Nanobody variants against a bacterial mannose-6-phosphate isomerase

The surface that this nanobody covered on bacterial mannose-6-phosphate isomerase spanned short helices, strands and loops, with hydrophobic side chains lying among acidic residues and lysines. All structures and changes in binding described here came from computation, not from experiment.

Target sequence: MKKTLFSILLVGICMTGVANAKEKNPILLKQVYKKEELITLDKQKVAGGNGTLHGKFAFTRDMATEDEAIKEIGWMTLNKGESIGVHPHKNNEDTYIIVSGEGVFTDGSGKETVVKAGDVTIARPNQSHGLRNEKDEPLVFLDIIAQNHALKIEK

Starting nanobody sequence: QVQLQESGGGLVQAGGSLRLSCAASGFTLSDYIVGWYRQAPGKEREFVAWIFRDGQTAYADSVKGRFTISRDNAKNTVYLQMNSLKPEDTAVYYCARLDTGRSRREIYWGQGTQVTVSS

Folding the sequences together gives this model.
Amino acid sequence: MKKTLFSILLVGICMTGVANAKEKNPILLKQVYKKEELITLDKQKVAGGNGTLHGKFAFTRDMATEDEAIKEIGWMTLNKGESIGVHPHKNNEDTYIIVSGEGVFTDGSGKETVVKAGDVTIARPNQSHGLRNEKDEPLVFLDIIAQNHALKIEK
Amino acid sequence: QVQLQESGGGLVQAGGSLRLSCAASGFTLSDYIVGWYRQAPGKEREFVAWIFRDGQTAYADSVKGRFTISRDNAKNTVYLQMNSLKPEDTAVYYCARLDTGRSRREIYWGQGTQVTVSS
């Protein structure tokens, strides 16, 4: 809620229309992030991978509050030859939901699995994963990172 | 205490360039996500760009490729280089610091600087 400063008019106090630009304005957490509101964040050589991970985020881990379980959510694209290198997760889970294209998912043992539209992958705590696109068609997937709040129960 | 002071706005012809500056005091820029919003007459403020604590940058689709955010930690200043300006870029540009708390996101705003792009 924005605070409103009042201007005094000849007939008394004007009660509306003044924004206090120097005070914090709390921004409530949105339930809808429209496509045009997504932030574009392109990441280079993610986890030792190749090329660019092209991201459009509703929010990122740095933007998430302490109480939010979902720390990051967005649309990702890997073009031909681009990849996310194999990396571990310790205190969170990272899900890829494949929307279009074809990718190669690599687990912590080095086992490779072809993933296509409709497939879902997850790296849980102490698991590793990577993803690459060897095809001409862009690999489009949703990325969702969740963090277990049980680590904060004992405040 | 916390202050964000914008400068560098003005009148420019379409296709031109401007560089906005935001000098911060009362806090260290690199400890926060800092960036720019803008507000055209009769519209809500809209996101333009962030620079994250680790130096990564994010942009609104409408400005990507034309605008570049950067940070000089020694001067505690964030910049917005605006190239290939269009009349629809006309707005008051606000420096913004994103604070995240336990259950809320908050923005500290600067005073704003007017950018006017004429055709």

Residues were numbered sequentially along each chain, not by an antibody scheme. All mutations were in the binder, and each mutant was built on and compared with the baseline, the best design up to that point.

I33Y+R105D+Y108F made the modelled interaction much weaker, leaving no reliable bound structure. In the starting binder, I33 had rested against target D62 and Y108 against target K24, while R105 had formed a salt bridge with target E68 and a hydrogen bond to the backbone of target M63. An aspartate would probably repel E68, although its effect could not be separated from the others.

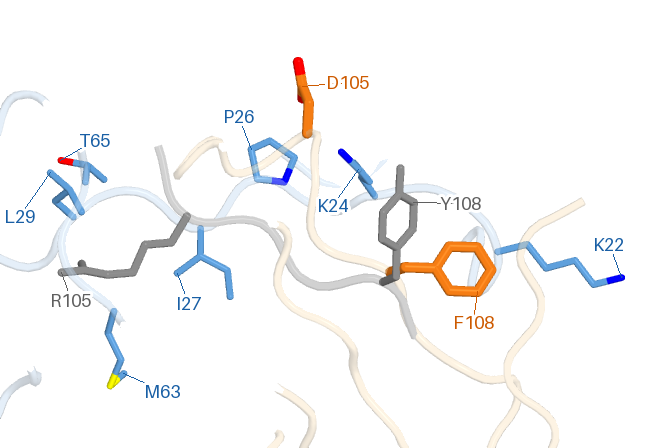
R105D and Y108F overlaid on the baseline pose near target K24, I27 and M63, with old side chains gray, new ones orange and target residues blue. Throughout, dashed lines are the polar contacts of just the one model drawn; some don't hold up in repeat predictions, and the text doesn't count them.

R53K+R102Y+E106Y underperformed badly in silico and could not be placed on the target with confidence. Each replaced residue had made a salt bridge: binder R53 with target D62, binder R102 with target D67, and binder E106 with target K24. Neutral tyrosines plausibly spoiled this matching of charges.

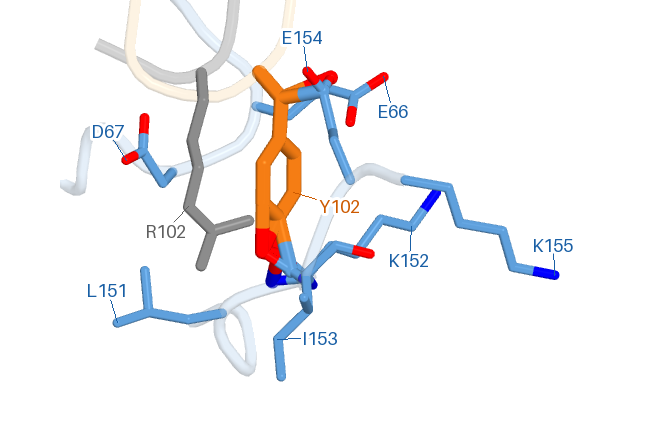
R102Y with target E66, D67 and L151 through K155.

With Y59L+T100F+E106D, the modelled interaction became far weaker and the binding mode uncertain. Binder Y59 had paired its backbone with target T40, while binder T100 and E106 had touched target M63 and K24, respectively. Phenylalanine may have been too bulky, or aspartate too short to reach the lysine.

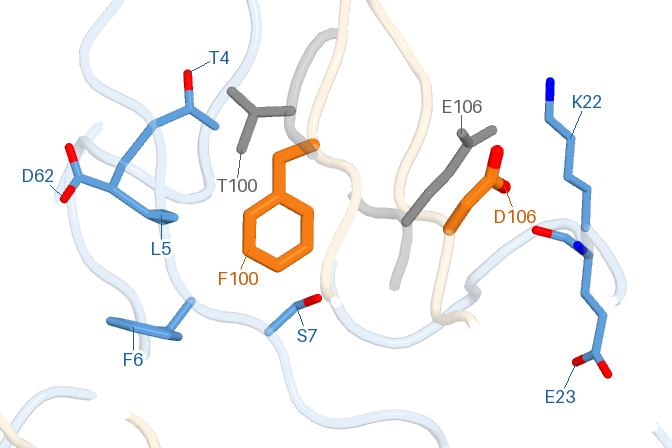
T100F and E106D with target residues including K22, E23 and D62.

T100V outperformed the baseline in silico and was carried forward. The CDR3 threonine had lain against target M63, and valine kept that contact while also reaching target T65. Exchanging a hydroxyl for a methyl at nearly constant size probably suited the nonpolar methionine. The gain came even though binder E106 lost its salt bridge with target K24.

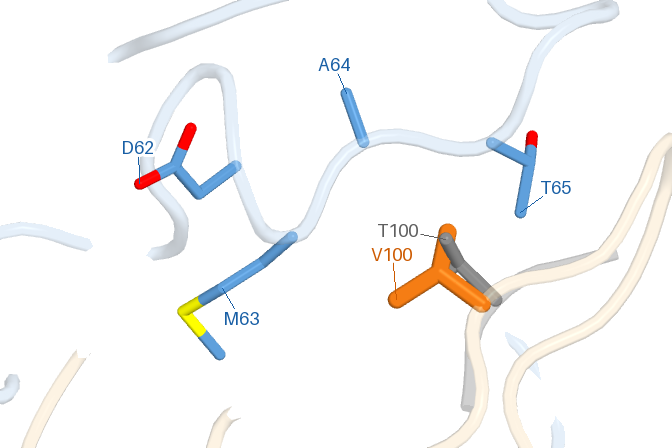
T100V beside target D62, M63, A64 and T65.

F52L left the modelled interaction about the same and was not kept. The CDR2 phenylalanine had covered target D62 and M63, which leucine only grazed. Elsewhere, binder Y37 gained contacts with target N25 and I27, and binder W50 settled against target M63, possibly making up the difference.

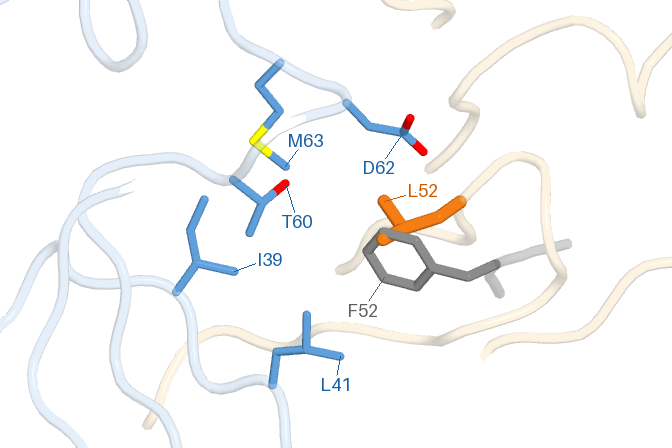
F52L near target L41, D62 and M63.

R53K+L98R+R102E greatly weakened the modelled interaction, and no dependable complex emerged. Binder L98 had contacted target M63, while binder R53 had paired with target D62 and binder R102 with target E66 and D67. A charge against methionine and an acid among acids were both plausible liabilities.

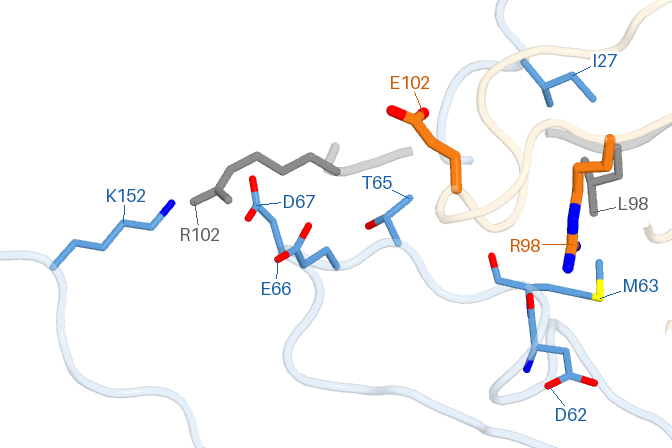
R102E and L98R overlaid on the baseline pose near target M63, E66 and D67.

Q56S+A58G+S103G strengthened the modelled interaction, and all three mutations joined T100V in the baseline. In CDR2, position 56 stayed at the fringe, and G58 gave up alanine's packing against target I39 and L41, while binder W50 gained contacts with target I39 and M63. In CDR3, where serine had only brushed the surface, G103 made a backbone hydrogen bond to target D67, although binder R102 lost bonds to target E66 and D67. Smaller residues may have let the binder seat itself better, but this mutant did not show which mattered.

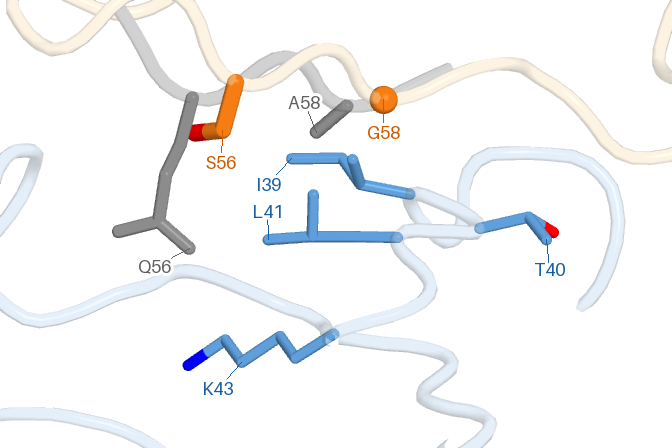
A58G and Q56S beside target I39, T40, L41 and K43.

L98I underperformed by a wide margin in silico. The CDR3 leucine had pressed against target M63, whereas the isoleucine mutant had no trustworthy placement. Since both residues are hydrophobic and equal in size, shape was the likely cause: isoleucine branches closer to the backbone.

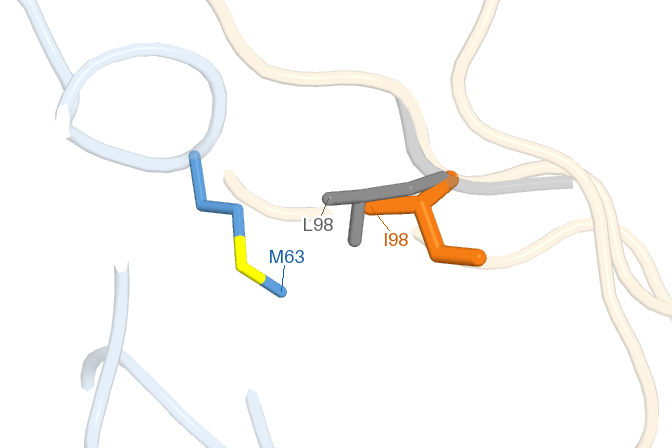
L98I overlaid on the baseline pose beside target M63.

The reversion S56Q performed on a par with the baseline in silico, so serine stayed. Glutamine skimmed target L41 and K43, much as serine had skimmed L41. The earlier gain therefore probably came from A58G, S103G or both.

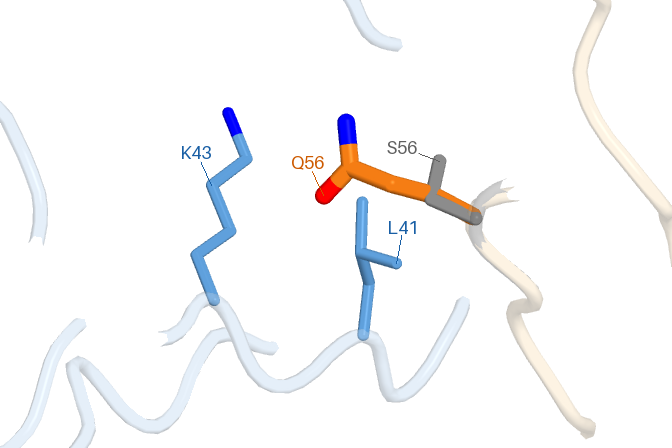
S56Q near target L41 and K43, with the baseline binder overlaid on the mutant's pose.

After V100D, the modelled interaction was far weaker. Valine had fitted against target M63 and T65, but aspartate gave no convincing bound structure. A carboxylate is costly to remove from water, and nearby acids such as target D62 may also have repelled it.

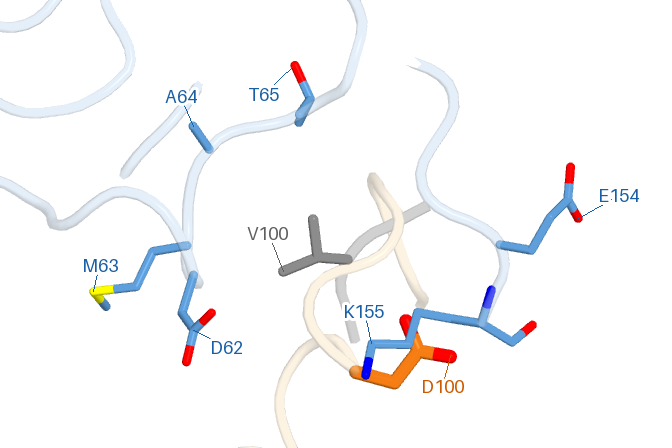
V100D overlaid on the baseline pose near target D62, M63 and T65.

D31E+Y59E+V100I underperformed heavily in silico. The contacts did not explain why: binder position 31 still had no steady partner, binder E59 retained the backbone bond with target T40, and binder I100 still met target M63 and T65. Added negative charge or extra bulk could have contributed.

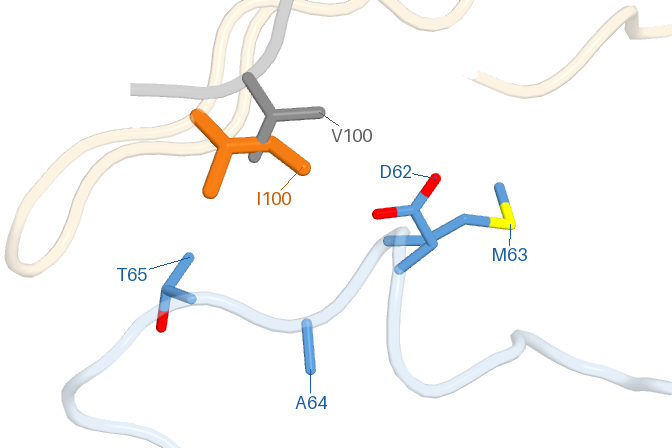
V100I beside target D62, M63, A64 and T65.

R105K made no appreciable difference to the modelled interaction, and the baseline kept arginine. Lysine preserved the salt bridge with target E68 and the hydrogen bond to the backbone of target M63, while its packing shifted from target L28 to L29 and T65. Either long, positive side chain apparently served at this CDR3 position.

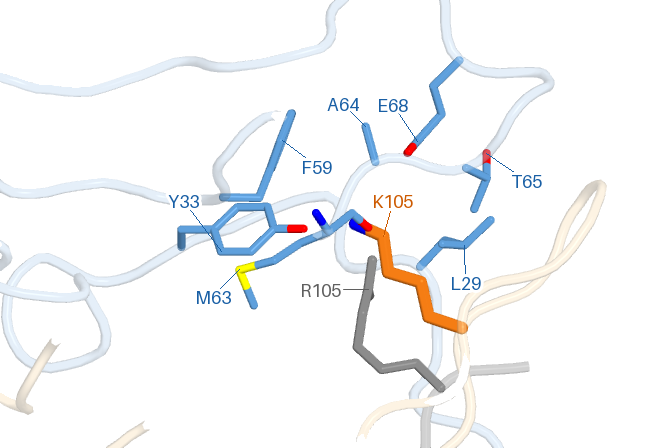
R105K among target L29, M63, T65 and E68.

G58M+G103R+R105A sharply weakened the modelled interaction and left the binder's position unresolved. Binder G58 had sat close to target I39, T40 and L41, and binder G103 had bonded to target D67, so long side chains may have crowded these spots. Alanine also could not replace the salt bridge from binder R105 to target E68.

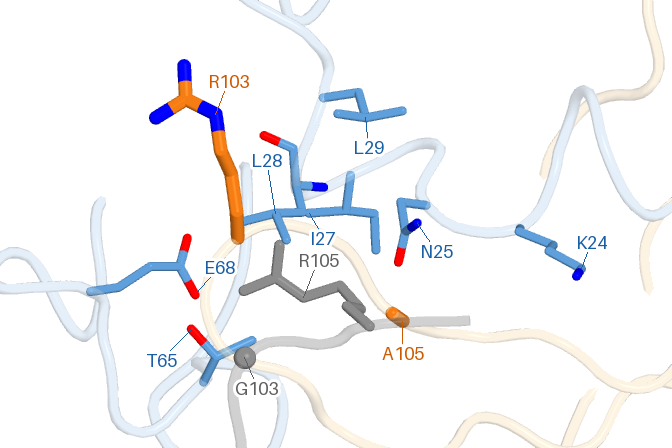
R105A and G103R overlaid on the baseline pose near target L28, T65 and E68.

In silico, S56Y+G58I+V100Q underperformed severely, with no well-defined complex. The small binder residues at 56 and 58 had only lightly touched target L41, and binder V100 had nestled against target M63 and T65. Bulk in CDR2 or a polar amide beside the methionine might have been responsible.

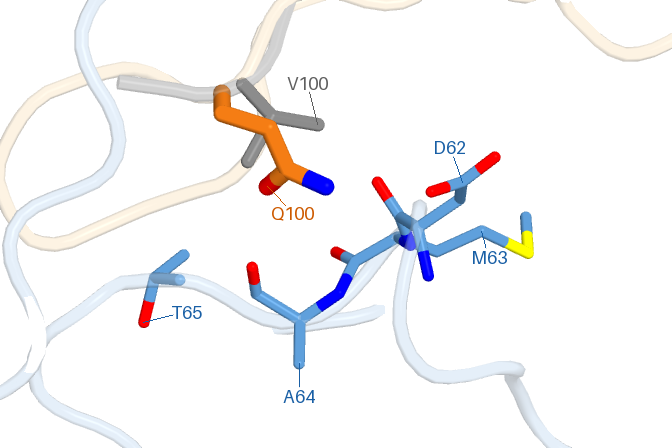
V100Q overlaid on the baseline pose near target D62, M63 and T65.

R53S made the modelled interaction weaker. The CDR2 arginine had formed a salt bridge with target D62, whereas the short, neutral serine found no lasting contact. Binder R102 gained a salt bridge with target E66, which apparently did not offset the loss.

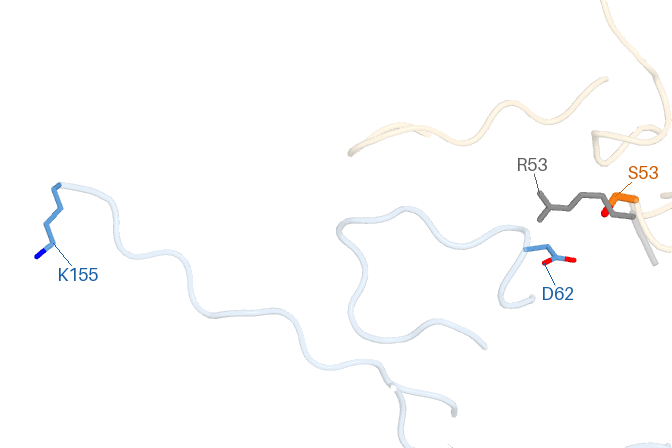
R53S with target D62 and K155.

W50V underperformed substantially in silico. The CDR2 tryptophan had spanned target I39 and M63, but valine scarcely reached I39. Binder L98 also lost contact with target M63, although binder R102 again gained a salt bridge with target E66. The broad ring probably both covered hydrophobic surface and supported the packing around it.

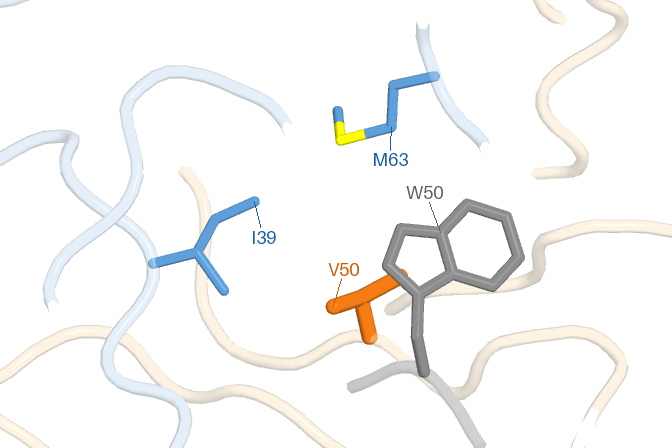
W50V near target I39 and M63.

The best design overall carried Q56S+A58G+T100V+S103G. It far outperformed the starting nanobody in silico, and its interface was predicted with confidence.

Final nanobody sequence: QVQLQESGGGLVQAGGSLRLSCAASGFTLSDYIVGWYRQAPGKEREFVAWIFRDGSTGYADSVKGRFTISRDNAKNTVYLQMNSLKPEDTAVYYCARLDVGRGRREIYWGQGTQVTVSS

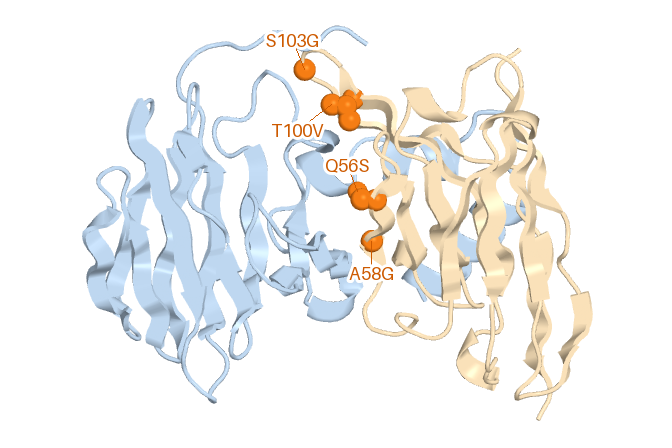
The whole final complex, with the target pale blue, the binder pale orange and the side chains that differ from the start as orange spheres.

The predictions favored closely fitted hydrophobic packing around target M63, supplied by binder I33, W50, F52, L98 and V100. They preferred a large aromatic at 50, leucine over isoleucine at 98 and a small nonpolar residue at 100, while 52 tolerated leucine. Binder F47 and W50 covered target I39, and the backbone of binder Y59 paired with target T40.

Around that core, the predictions favored complementary charges: binder R53 against target D62, and arginine or lysine at binder position 105 against target E68. Framework D61 and K64 paired with target K56 and D42 but were never varied. The best design had glycine at 58 and 103, though neither was tested alone, and 56 accepted serine or glutamine. The binder changes to avoid, by these predictions, were shrinking W50 or R53, altering the branching at 98 and putting an acid at 100. Bulk at 58 or 103 and loss of the positive charge at 105 also looked unfavorable, on the weaker evidence of combined mutations.